Designing a minibinder against an ArsR-type helix-turn-helix protein

An isoleucine on one of the target's helices lay in the middle of the binding site, among alanines and leucines, with a pair of glutamates off to one side. The target was an HTH arsR-type domain-containing protein from Persicobacteraceae, possibly a single domain of it, and the binder was a helical protein of 79 residues.

Target sequence: MSEQTNHEELLTAEQEANLEKAANMIKSIANPIRLGIVWLLKDGKEMSVSELHKGMGLDQGMVSHYIARMKAQGILNCRKEGKKNLYYIEHKKILNVFKCMKI

Starting binder: STLEKVEDLLFELIYQGNEELAKLLAKLIVEILGDKEKAKRIAEKAIEKAEKFVKEKNDKDVDLEKVKKIGENVLKEIN

The binder's first two helices met over that isoleucine, target I26, while binder T2 hydrogen-bonded to target E16 and E20, and binder K5 formed a salt bridge with target E20. Every structure and every effect on binding was a computer prediction rather than a measurement. Each design was compared with its parent, the best design up to that point.

1. L3K+L24R+I32V altered binder L3 in helix 1, which lay against target L11, and two residues of helix 2: L24, which touched target I26 and V97, and I32, which touched target Q15, N18 and L19. Predicted affinity decreased. No reliable pose emerged. Placing positive charges against nonpolar surface was a likely cause, although the mutations were not tested separately.

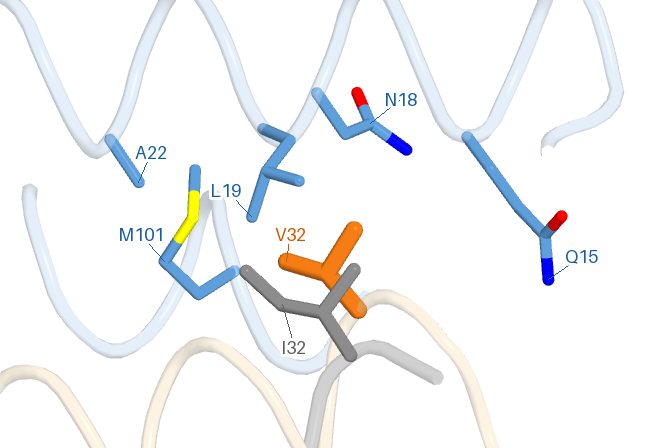
Binder I32V, with the old side chain in gray, the new one in orange and target Q15, N18, L19, A22 and M101 in blue. Here and below, any dashes link polar atoms that lie close in one sampled model; the text follows the consensus of the predictions, so the two can differ.

2. L9W enlarged a leucine of binder helix 1 that rested on target A23, I26 and K27. The mutation was predicted to be deleterious. The binder could no longer be placed with confidence, perhaps because a rigid indole needed more room than the space between the helices offered.

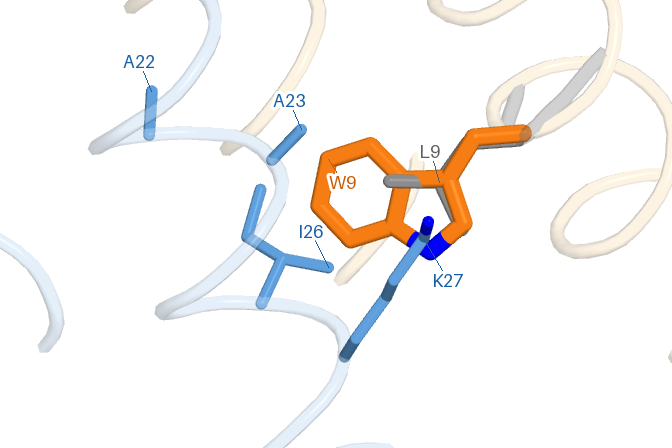
L9W laid onto the parent's pose, beside target A22, A23, I26 and K27.

3. L25K put a lysine in binder helix 2, where leucine had contacted target I26. This was predicted to be harmful. The new pose was uncertain, but an amino group pressed against isoleucine would probably have lost its water without gaining a polar partner.

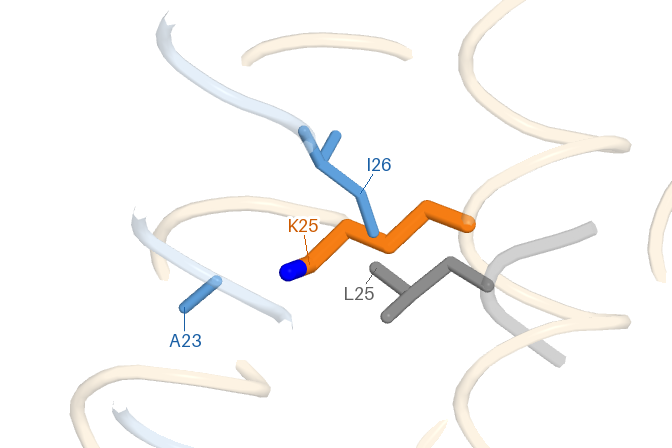
L25K next to target A23 and I26.

4. L3M+E77D changed the binder leucine that touched target L11 and a helix 4 glutamate with no lasting target contact. The pair was predicted to be neutral and was not kept. Methionine may have been an adequate nonpolar substitute, though the pose was too uncertain to show this.

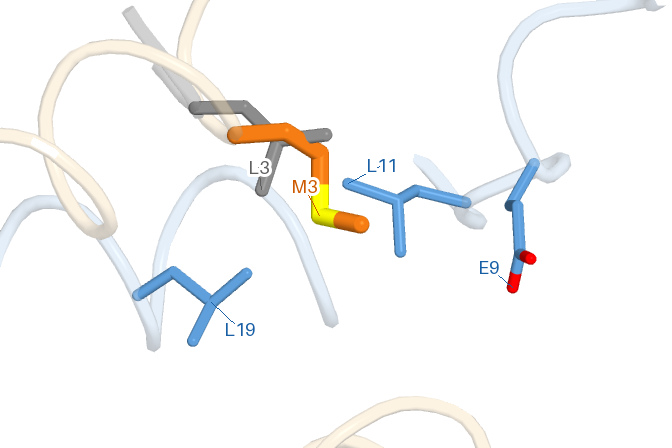
L3M with target E9, L11 and L19.

5. L28D+I32L+L33V reworked the end of binder helix 2. There L28 had touched target A22 and I26, I32 had covered target Q15, N18 and L19, and the L33 backbone had hydrogen-bonded to target Q15. The result was a decrease in predicted affinity, with no dependable pose. A carboxylate facing nonpolar residues was a natural suspect, but the altered branching at 32 and 33 could also have mattered.

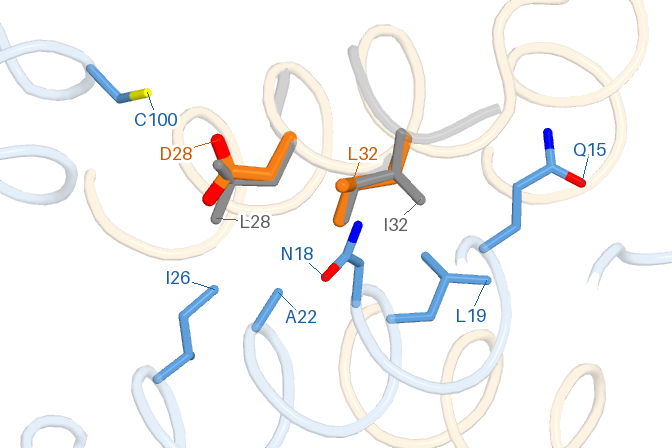
I32L and L28D superimposed on the parent's pose, near target Q15, N18, L19, A22 and I26.

6. T2D+L3I+L21W replaced binder T2, which hydrogen-bonded to target E16 and E20; L3, which touched target L11; and L21, which sat on target I29 and A30. The combination was predicted to be deleterious. Its contacts could not be assigned. Aspartate may have repelled the two glutamates, or tryptophan may have been too bulky.

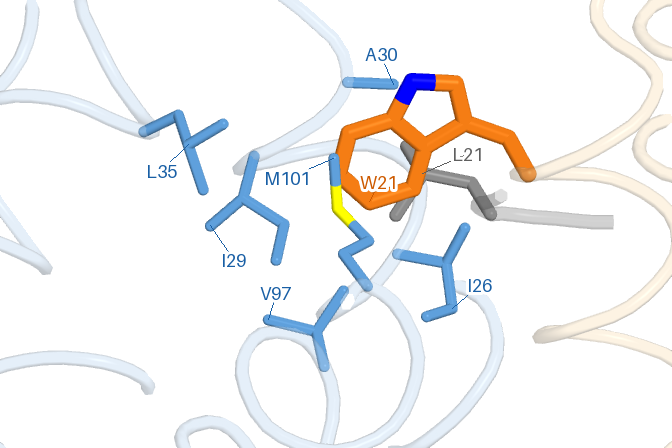
L21W among target I26, I29, A30, L35 and V97.

7. L3I+L9W+L13F changed three leucines of binder helix 1: L3 against target L11, L9 against target A23, I26 and K27, and L13, which only grazed target I26 and A30. Predicted affinity decreased, and the binder's placement was doubtful. L9W alone had been unfavorable in design 2, so little could be inferred about its companions.

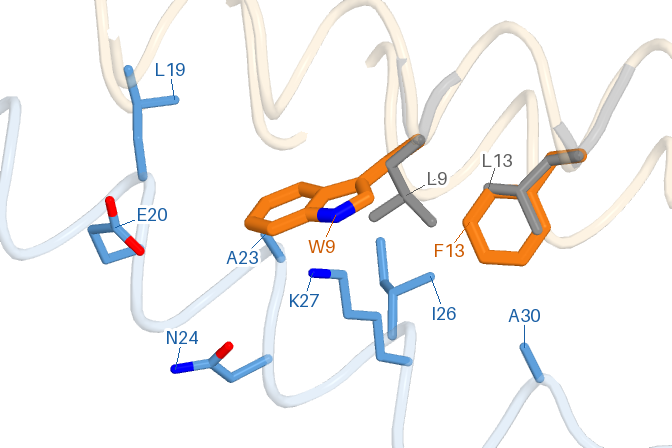
L9W and L13F overlaid on the parent's pose, facing target A23, I26, K27 and A30.

8. L21F+K27V altered two residues of binder helix 2, the leucine on target I29 and A30 and a lysine without a stable target contact. Predicted affinity was essentially unchanged, and the starting design remained the parent. F21 kept the old contacts and also reached target L35 and V97, so the wider contact brought no evident gain for this pair.

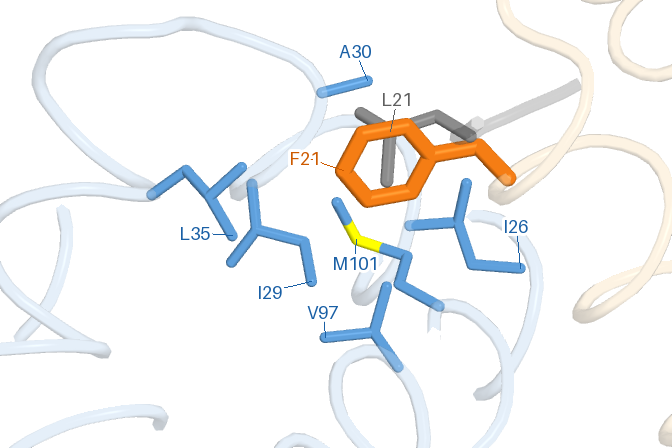
L21F surrounded by target I26, I29, A30, L35 and V97.

9. N18L+K23R changed an asparagine in the binder loop before helix 2 and a lysine within that helix, neither of which touched the target consistently. The pair was predicted to be beneficial, and this design became the parent. Binder L18 just brushed target A30, while R23 still had no regular partner. A nonpolar loop residue may have suited this edge of the site, but so light a contact did not fully explain the gain.

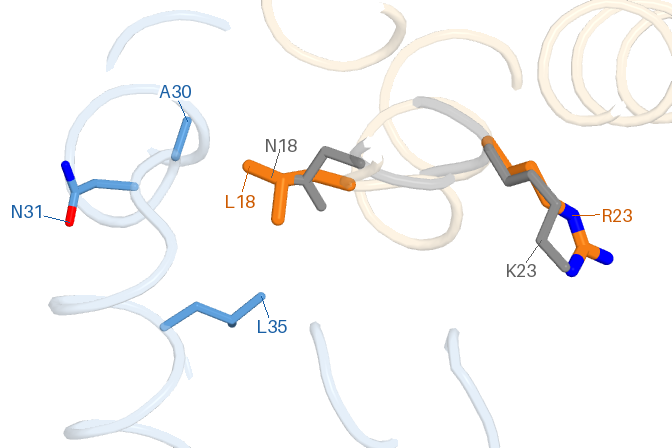
N18L and K23R, shown with target A30, N31 and L35.

10. L9F placed an aromatic ring where binder L9 met target A23, I26 and K27. Relative to the new parent, predicted affinity decreased. As with tryptophan, no trustworthy pose was found. Together, the two single mutations suggested that this spot fitted leucine better than a larger, flat side chain.

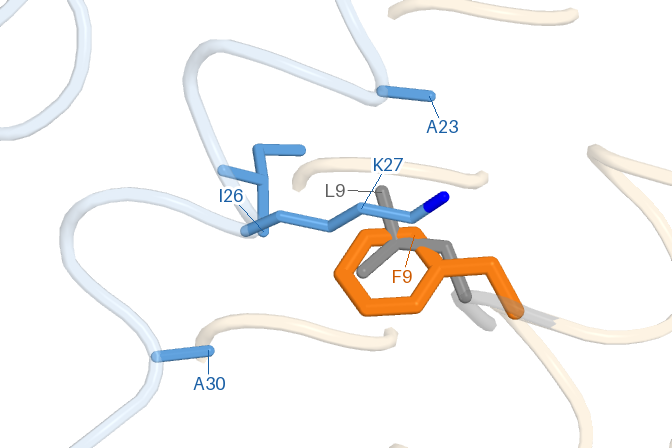
L9F opposite target A23, I26, K27 and A30.

11. L24F+L28Q+L33I changed three leucines of binder helix 2. In the parent, L24 touched target I26 and V97, L28 touched target A22, and the L33 backbone hydrogen-bonded to target Q15. Predicted affinity increased, and all three mutations were carried forward. Each position retained its contacts, and F24 added target M25 and N96. Elsewhere, binder L21 reached target L35 and binder R23 hydrogen-bonded to the backbone of target C100, while binder T2 lost its hydrogen bond to target E16. Fuller packing by the ring between two target helices was a plausible cause, though this design did not isolate it.

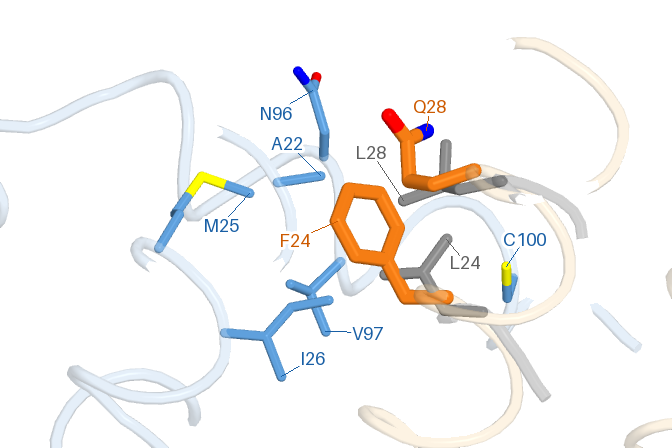
L24F and L28Q with target A22, M25, I26, N96 and V97.

12. R23L removed the binder arginine that lay against target C100 and hydrogen-bonded to its backbone. The mutation was predicted to be harmless but offered no gain, so arginine stayed. L23 made no persistent contact, binder L21 lost target L35, and binder I33 picked up target L11. The hydrogen bond apparently contributed little, or the new packing offset its loss.

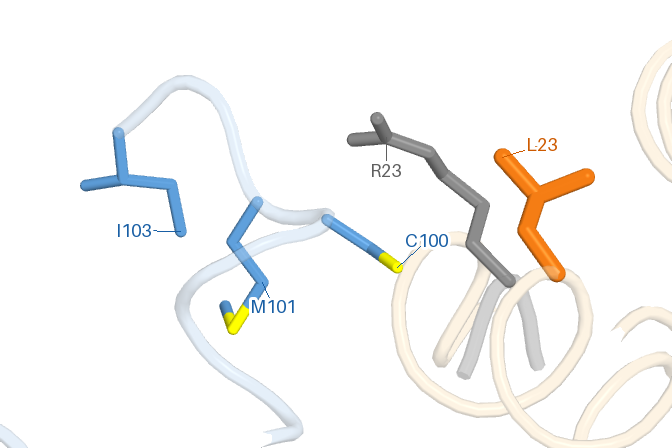
R23L near target C100, M101 and I103.

13. L18Q+L25I replaced binder L18, by now settled against target A30 and P32, and binder L25, which touched target I26. Predicted affinity decreased sharply, and the pose became unreliable. Glutamine may have matched the nonpolar patch poorly, while the β-branched isoleucine may have fitted badly against target I26. Either or both could have been responsible.

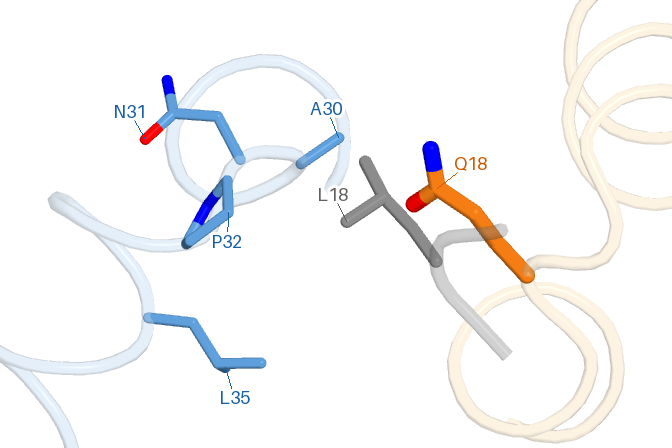
L18Q beside target A30, N31, P32 and L35.

14. L18A+K38Q shortened the same loop leucine over target A30 and P32 and changed a lysine of binder helix 3 that skimmed target E8. This pair was predicted to be very harmful. No clear pose was available, but designs 13 and 14 had both removed L18, which pointed to a need for nonpolar bulk there. Losing a positive charge near target E8 might have added to the cost.

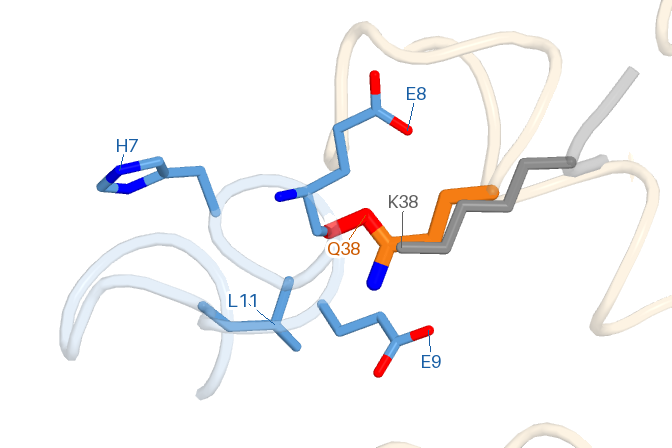
K38Q alongside target H7, E8, E9 and L11.

15. E20I replaced a glutamate of binder helix 2 that leaned on target M101. Predicted affinity increased greatly, and the design became the parent. I20 touched both F98 and M101 of the target, and binder F24 gained contact with target C100. As the only mutation, E20I accounted for the gain, probably by exchanging a charge beside hydrophobic residues for a side chain that could pack with them.

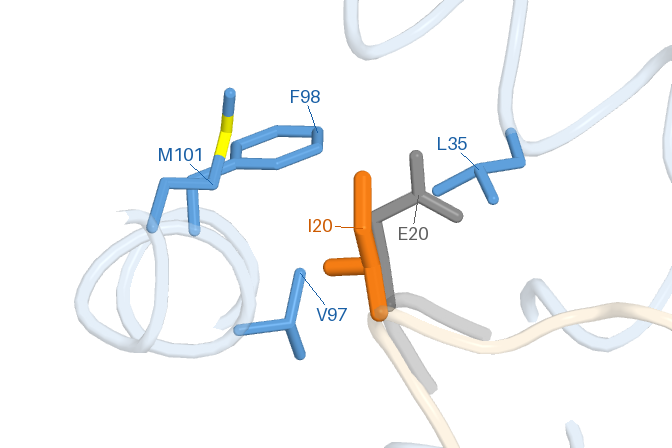
E20I facing target L35, V97, F98 and M101.

16. F24L+K38I+E77D changed binder F24, which spanned target M25, I26, N96, V97 and C100; K38, which now touched target E8 and hydrogen-bonded to its backbone; and E77, which lightly touched target C100. A large decrease in predicted affinity followed. L24 reached only target I26 and V97, I38 merely grazed target H7, and D77 had no regular contact. Binder L21 also lost target V97, and binder R23 lost target C100. Removing the ring probably loosened this whole region, though the lost K38 hydrogen bond may have shared the blame.

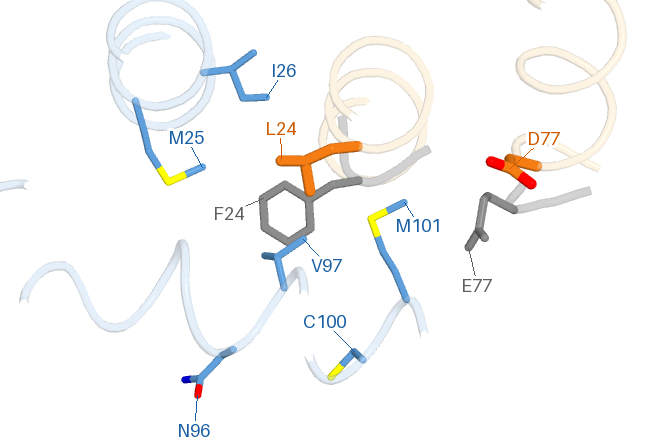
F24L and E77D with target M25, I26, N96, V97 and C100.

Design 15 was the best overall. It carried N18L+E20I+K23R+L24F+L28Q+L33I, its interface was modelled with confidence, and its predicted affinity was far above that of the starting binder.

Final binder: STLEKVEDLLFELIYQGLEILARFLAKQIVEIIGDKEKAKRIAEKAIEKAEKFVKEKNDKDVDLEKVKKIGENVLKEIN

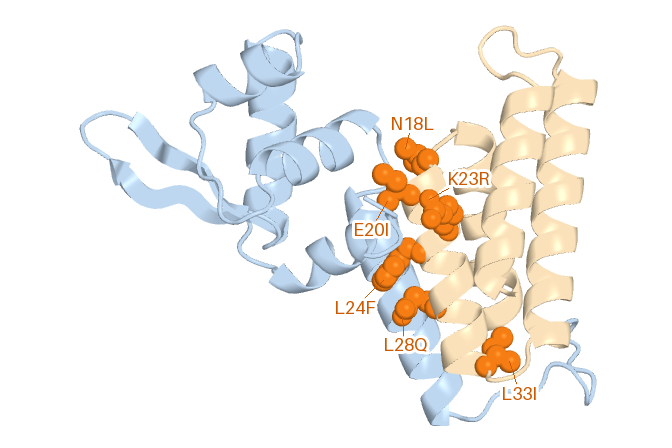
The final complex, with the target in pale blue, the binder in pale orange and the side chains that differ from the start as orange spheres.

The predictions favored a broad hydrophobic face centered on target I26. Binder L9, L13, L21, F24 and L25 surrounded that residue, with leucine preferred to aromatic rings at 9 and to lysine at 25. They also favored extending this face, with isoleucine at 20 against target F98 and M101, leucine at 18 over target A30 to P32, and phenylalanine at 24 reaching target M25, N96, V97 and C100. The evidence was clearest for position 20, since 18 and 24 changed only alongside other positions.

Around this core, the best design kept binder L3, V6, I32 and I33 on the patch formed by target L11 and L19. Its polar contacts lay at the rim: T2 and K5 with target E20, the backbone at 32 and 33 with target Q15, and K38 with the backbone of target E8. Glutamine was accommodated at binder position 28, and the R23 hydrogen bond appeared dispensable. The predictions argued against charges facing the nonpolar surface, extra bulk at position 9 and, less certainly, a small or polar residue at position 18.